Side chain choices for a minibinder against a Methanocella DUF447 protein

The target was a DUF447 family protein from Methanocella, possibly a single domain of it, with this sequence: MVSVDDIIKEGITEAIVTTVSKDGVPNAAPMGIIRQGKKYFIRMYADTKTFKNVSDTGYLVANFTDDSRVYAKSAFRDLEPAYFQFDDGMVPPRLKDAAGWAYFRCRVEDAVILEAVSAKIARCCVPTYSRGFGAVIEAAIVGTRLRFYRGDEGIKKIREYEAVVKKCGSPADIEAMRMLKEILGLI

The starting binder was a 93-residue miniprotein: GFKEKLDKMYEELKKQYKKMKKEGPKKDFTVIVEARNNEEVRNAVYLVKKAKKKFPGSVDIRFVPIPLGEKIIRTWIIKLDAKKLKEYLKEEN

Computed backbone of the complex, before any changes:
């Protein structure tokens, strides 16, 4: 049996959160999951599909991807139904190809409080650090906040992360960075 | 197969939507989709998304995940709502 405590460590862990609407449409969006001791929560903006789906259904799945392209796409675009897997015993879907996932019951307060129901590790691996994968994540975050940067400061940050991806990234990371640039109108 | 059934349901929804717009919406029209595995769920979701886009002002969808032992049968009730469409057409004019 896998515990969420073994997957999500103290601090903020980036995940792709999947939910389902009350009319049965799956949704995916990246979010930071905050752990403080035994407590899990997300500070979730109220004007998002994820917040509405959580408010309507009371559940979410946190997905831990090893594919930065899924992260890059889900940050800005709807994922096609083919990305999702509806498992027995779970109301919302998970991502089909997630390396691991955690299923939570939610309670909406000042933040969205997460109570663990189950978790699974689909692919075991030795913990490593990929600078290329990390740079895609950071570039996507800058991209979601680009309008709040002065002049070309945000674009310069993205180009710095692109350099890290070119040096350290996998072929998937290189593709993810190209996708981000295209989405953001930089190519 | 299942995909062909959904294609026929979509064409019937399209036919009924056009009829309701032309003749005045008087009576609801409903189709029910039961999906038993992930391929069927994905196809049902495609139908739901298409219906919401193509039949503005009318579609009302209920999603009912029904537990059956350890499995969940996922059901969509897709309705073209005559009252909603009538109100929608009034606002367009």
């Amino acid at each position: 049996m896998v515990s969420v405590d073994d997957i999500i460590k103290e601090g903020i862990t980036e995940a792709i959160v999947t939910t389902v609407s009350k009319d049965g449409v799956p949704n995916a969006a990246p979010m930071g999951i905050i752990r403080q001791g035994k407590k899990y929560f997300i500070r979730m903006y109220a004007d998002t599909k994820t917040f509405k789906n959580v408010s309507d259904t009371g559940y979410l799945v946190a997905n831990f991807t090893d594919d930065s392209r899924v992260y890059a796409k889900s940050a800005f675009r709807d994922l096609e139904p083919a990305y999702f897997q509806f498992d027995d015993g779970m109301v919302p879907p998970r991502l089909k190809d997630a390396a691991g996932w955690a299923y939570f019951r939610c309670r909406v307060e000042d933040a969205v409080i997460l109570e663990a129901v189950s978790a699974k590790i689909a692919r075991c691996c030795v913990p490593t650090y990929s600078r290329g994968f990390g740079a895609v994540i950071e570039a996507a975050i800058v991209g979601t906040r680009l309008r709040f940067y002065r002049g070309d400061e945000g674009i310069k940050k993205i180009r710095e992360y692109e350099a890290v991806v070119k040096k350290c990234g996998s072929p998937a990371d290189i593709e993810a960075m190209r996708m981000l640039k295209e989405i953001l109108g930089l190519i | 197969g299942f995909k062909e059934k959904l294609d026929k349901m979509y064409e019937e929804l399209k036919k009924q939507y056009k009829k309701m717009k032309k003749e005045g919406p008087k009576k609801d029209f409903t189709v029910i989709v039961e999906a038993r595995n992930n391929e069927e769920v994905r196809n049902a979701v495609y139908l739901v998304k298409k219906a919401k886009k193509k039949f503005p002002g009318s579609v009302d969808i209920r999603f009912v995940p029904i537990p059956l032992g350890e499995k969940i049968i996922r059901t969509w009730i897709i309705k073209l709502d005559a009252k909603k469409l009538k109100e929608y057409l009034k606002e367009e004019n």

The site spanned two stretches of the target. One ran from V20 to P26, with the acidic D23 in a loop between strands. The other included the helical P81 and a loop running from F84 to V91. The binder met them with its second helix and its second and third strands. All structures and outcomes here were computed, and none was measured. Each candidate was compared with the reference, meaning the best design up to that point.

The first candidate carried V48E in the binder's second helix, where valine only grazed target D23 and V25. The modelled interaction became far weaker, and the mutation was dropped. No reliable binding arrangement emerged. A carboxylate here may have been repelled by D23, or may have disturbed the binder's own packing.

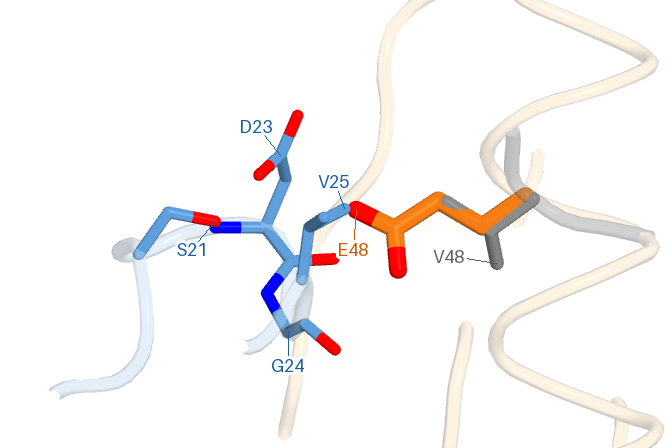
V48E is laid onto the reference's pose, with the old side chain in gray, the new one in orange, and target S21, D23, G24 and V25 in blue. Only one of the repeated predictions is pictured each time, with dashes for its possible hydrogen bonds; only those that persist from model to model count as bonds in the text.

N38S changed an asparagine in the same helix that rested against target Q85 and hydrogen bonded to the backbone of F86. The modelled interface improved, and this candidate became the reference. Serine kept the hydrogen bond and lay against F86 itself. Elsewhere, binder F63 reached target V20, binder W76 met target G24, and binder R74 bonded to the backbone of target V91. The shorter polar side chain probably let the binder settle closer.

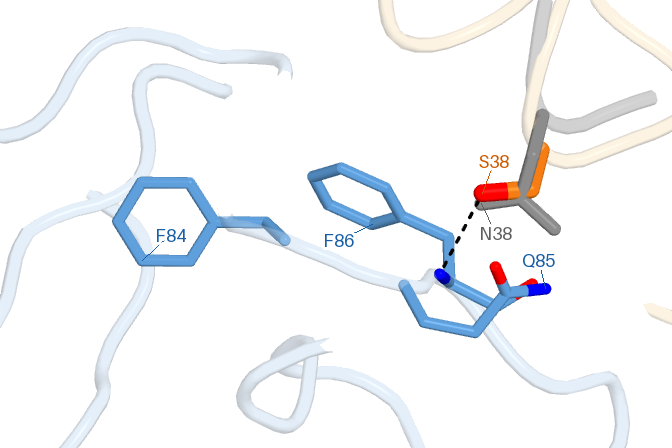
N38S is shown with target F84, Q85 and F86.

In the second strand, F63N replaced a phenylalanine lying across target V20, D23 and G24. This was computed to be strongly unfavorable. Asparagine still touched D23 and G24 but missed V20, suggesting that a small amide could not supply the nonpolar surface that the ring had offered the valine.

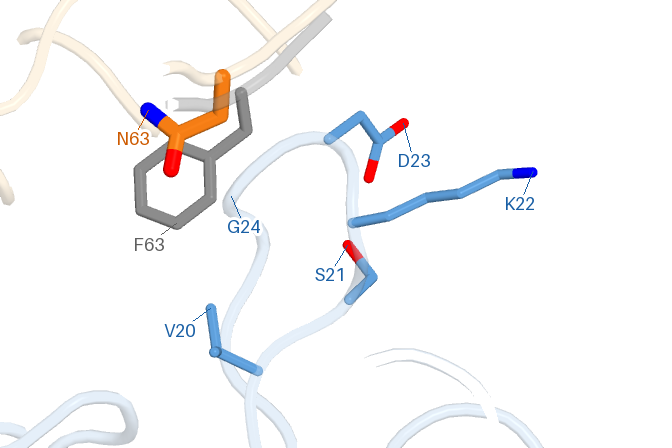
F63N is shown beside the target stretch from V20 to G24.

K49L altered a helix lysine that leaned on target V25. The modelled interaction got stronger, so the mutation joined N38S in the reference. Leucine touched the same valine. Since the lysine had formed no salt bridge with the target, a fully nonpolar side chain plausibly kept the useful contact without holding a charge beside a hydrophobic surface.

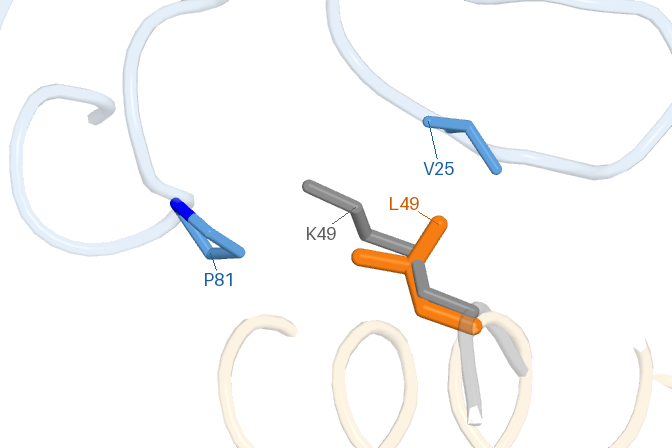
K49L appears with target V25 and P81.

The next candidate, I61R, changed a second-strand isoleucine in contact with target D23. The modelled interface deteriorated sharply, and the binder could not be placed with confidence. Arginine near aspartate might look attractive on paper, but the branched, strand-favoring isoleucine may have been needed to keep this surface in shape.

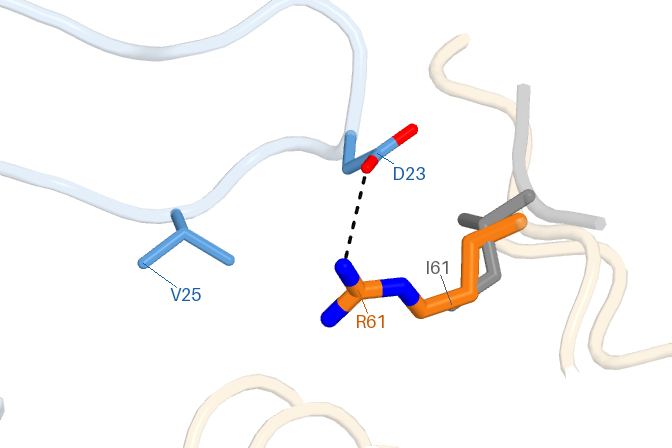
I61R is drawn with target D23 and V25.

K26L fell in a binder loop, where lysine had no lasting contact with the target. The modelled interaction was essentially unchanged, and the mutation was not kept. Leucine found no steady partner either, so the added hydrophobic surface apparently went unused.

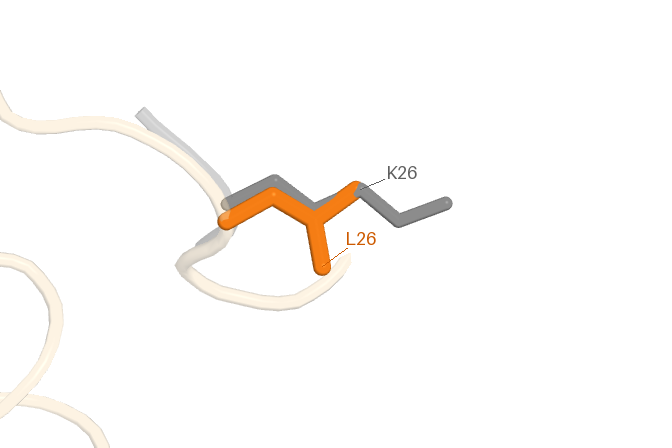
K26L is shown with no target residue near enough to draw.

Y46A shortened a helix tyrosine that sat against target P81. The change was computed to be unfavorable. Alanine made no persistent target contact, and a salt bridge between binder K71 and target D88 also disappeared. Aromatic rings stack well on proline, so losing that pairing was the likely cost.

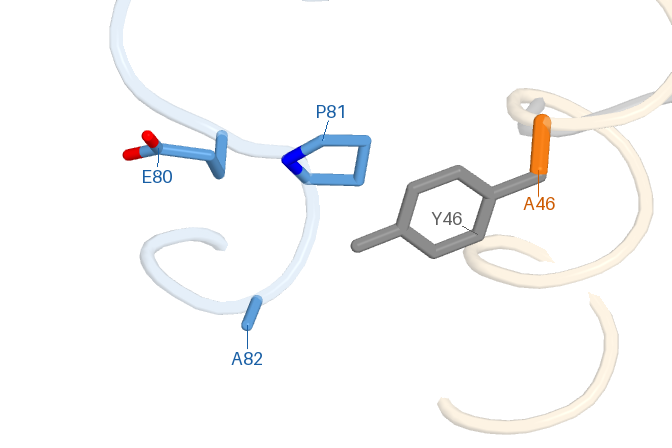
Y46A is shown near target E80, P81 and A82.

In the third strand, R74Y replaced an arginine that lay against target F86 and hydrogen bonded to the backbone of D87, M90 and V91. The modelled interaction got much weaker. Tyrosine retained the F86 contact and the M90 bond but lost those to D87 and V91. Its hydroxyl presumably could not match a guanidinium group, which can donate to several backbone carbonyls at once.

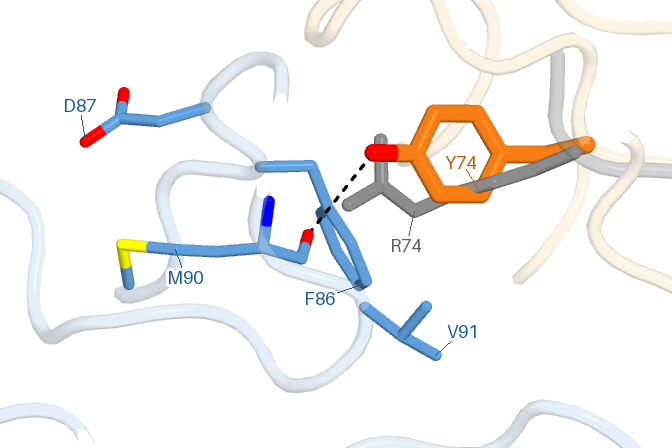
R74Y is drawn with target F86, D87, M90 and V91.

R36Y changed a binder loop arginine that had no regular partner on the target. The modelled interface was about as good as before, and the reference stood. Tyrosine also made no steady contact, which probably explains why the same exchange mattered so much less here than at position 74.

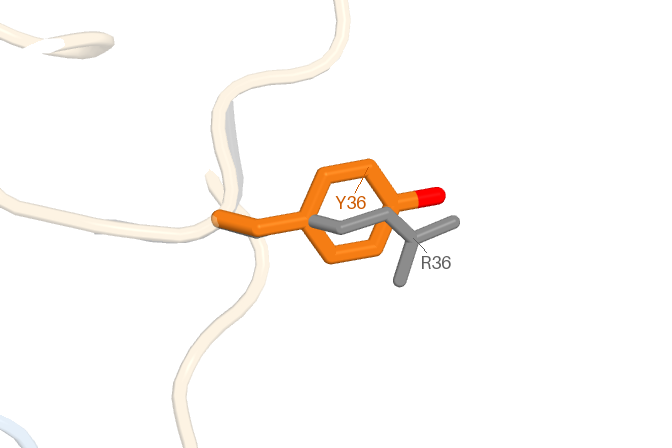
R36Y appears with no target residue within drawing range.

F63H exchanged the binder ring that covered target V20, D23 and G24, at a position whose backbone now also bonded to that of target K22. The modelled interface deteriorated badly. Histidine kept only D23 and G24. Binder R74 lost its hold on target F86 and D87, and binder K71 lost its salt bridge to target D88. A smaller, more polar ring seemed to unsettle both halves of the site.

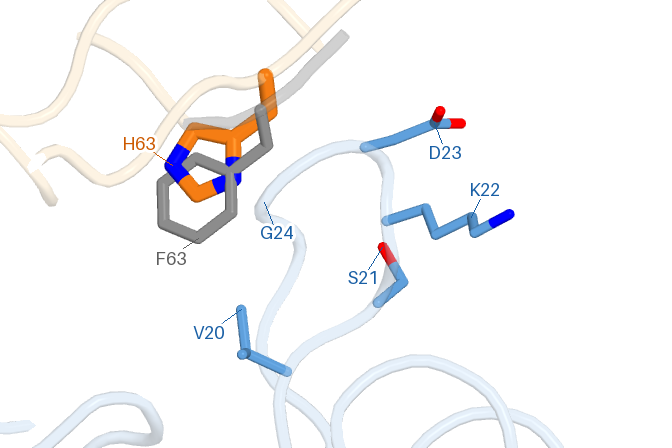
F63H is shown with target V20, S21, K22, D23 and G24.

V41A trimmed a helix valine that touched target F86. This was computed to be favorable, making N38S/V41A/K49L the reference. Alanine still touched F86, and binder R42 now reached that residue too, while the hydrogen bond from binder W76 moved from the backbone of target D23 to that of G24. Less bulk probably allowed F86 to nestle closer to the helix.

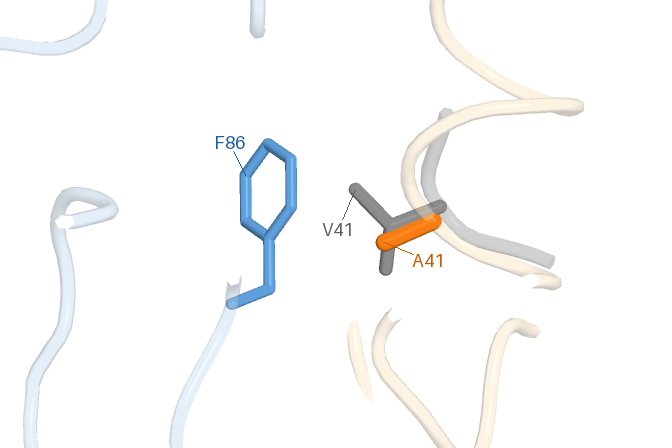
V41A is shown beside target F86.

L49Y replaced the binder leucine, which by then contacted both V25 and P81 on the target. The modelled interaction weakened, so leucine stayed. Tyrosine touched the same residues, leaving the result unexplained by contacts alone. Its larger, rigid ring may simply have fitted less well between them.

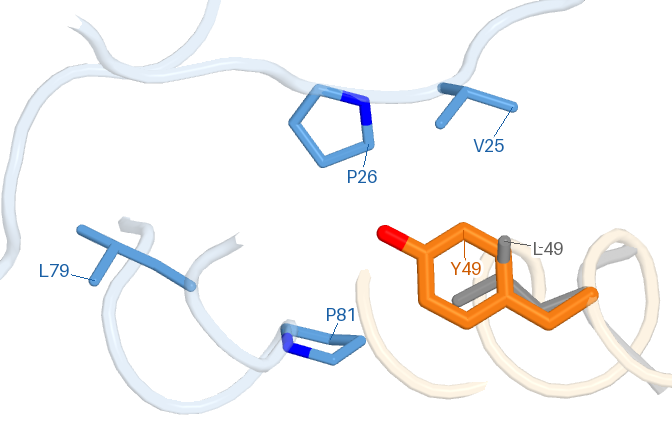
L49Y is drawn among target V25, P26, L79 and P81.

E87K reversed a charge in the binder's third helix, where glutamate made no sustained target contact. The mutation was computed to be roughly neutral and was not carried forward. Lysine did not engage the target either, consistent with a position outside the interface.

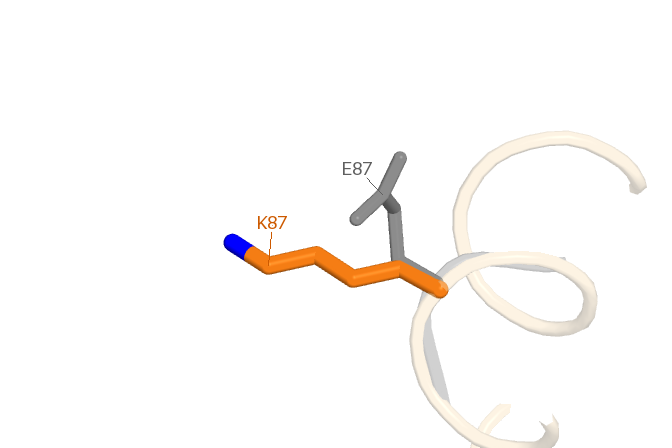
E87K is shown with no target residue close enough to include.

F63S put serine in place of the binder phenylalanine that contacted target V20, D23 and G24 and shared a backbone hydrogen bond with K22. The modelled interface deteriorated. Serine preserved that bond and the D23 contact but lost V20 and G24, and binder I72 slipped away from target G89. Asparagine, histidine and serine had all missed V20, which points to that hydrophobic contact as important. The surviving K22 bond may have softened serine's penalty, although the references differed.

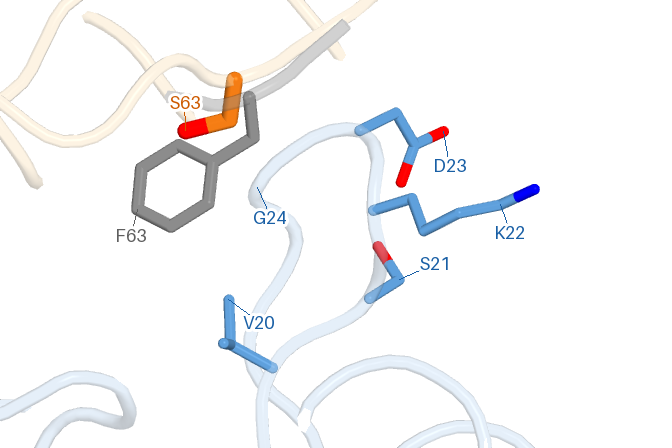
F63S appears alongside target residues V20 through G24.

A41M lengthened the binder alanine facing target F86. The result was a far weaker modelled interaction. Methionine still touched F86, but binder R42 no longer did. With alanine ahead of both valine and methionine, the likeliest reading was that this position had little room to spare.

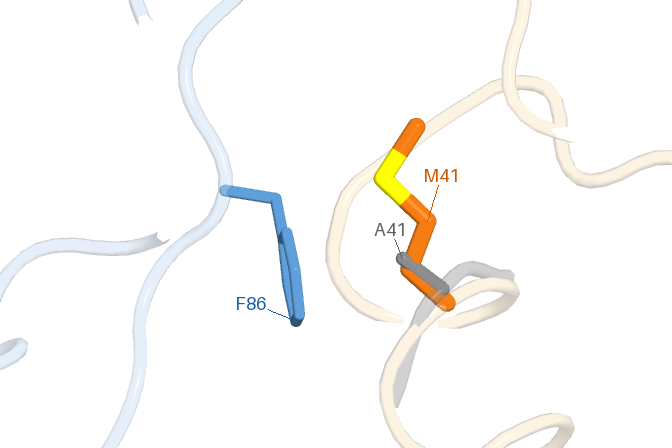
A41M is drawn next to target F86.

R74Y was then made in the reference containing V41A, where the arginine still touched target F86 and bonded to the backbone of D87, M90 and V91. It was computed to be unfavorable. Tyrosine held F86, D87 and M90 but lost V91, and binder R42 lost contact with F86. Keeping the D87 bond may explain the milder setback this time, but arginine was preferred in both backgrounds.

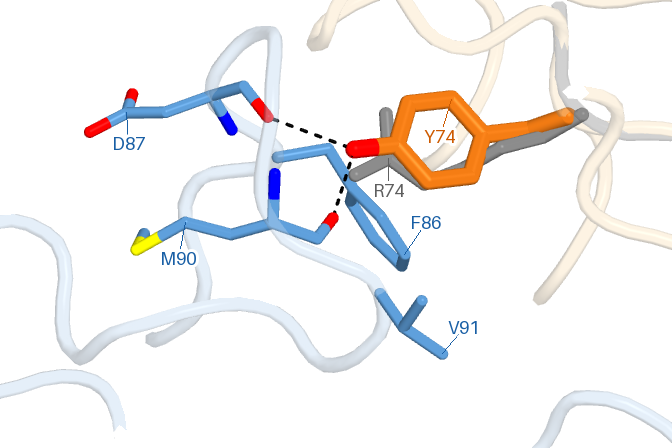
R74Y is shown against target F86, D87, M90 and V91.

E70N neutralized a binder loop glutamate that only brushed target D88 and G89. The modelled interaction weakened greatly, and no dependable placement of the binder was found. Such faint contacts did not explain the result, especially as removing a negative charge near D88 might have been expected to help. An effect on the binder's own loop was one possibility.

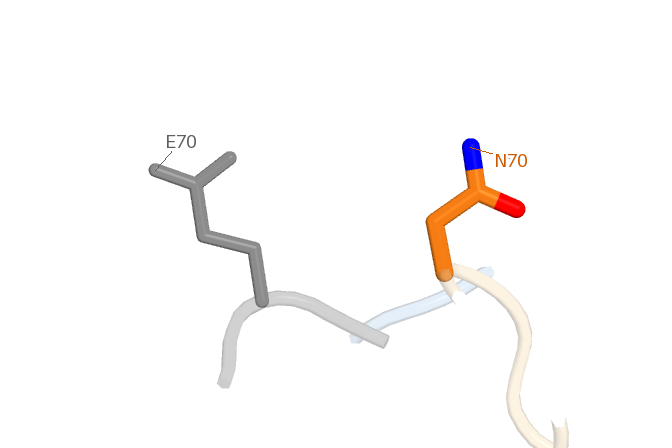
E70N is laid onto the reference's pose, with no target residue near enough to draw.

The best design overall was N38S/V41A/K49L, with a confidently predicted interface and a modelled interaction far stronger than that of the starting binder. Its sequence was: GFKEKLDKMYEELKKQYKKMKKEGPKKDFTVIVEARNSEEARNAVYLVLKAKKKFPGSVDIRFVPIPLGEKIIRTWIIKLDAKKLKEYLKEEN

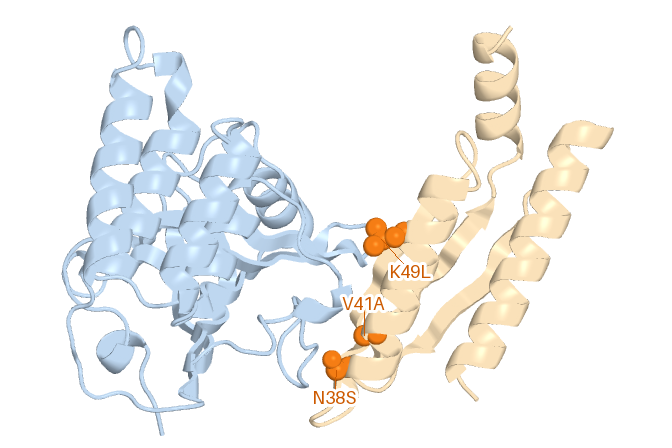
The whole final complex shows the target in pale blue and the binder in pale orange, with the N38S/V41A/K49L side chains as orange spheres.

For this target, the predictions favored a helix that made room for target F86, with a small hydrogen-bonding serine at binder position 38 and alanine at 41. Further along, they favored tyrosine at 46 against target P81, and a medium-sized aliphatic leucine at 49 against target V25 and P81. On the strands, they preferred phenylalanine at 63 to reach target V20, isoleucine over arginine at 61, and arginine at 74 to bond to the backbone of target D87, M90 and V91. Binder R42, V45, I72 and W76, and the salt bridge from binder K52 to target D23, also formed part of the modelled interface, but were never varied.

The predictions argued against extra bulk at binder positions 41 and 49, truncation at 46, smaller polar residues at 63, tyrosine at 74, and the charges tried at 48 and 61. They also favored leaving E70 alone despite its slight contact, whereas the mutations at 26, 36 and 87 made little computed difference.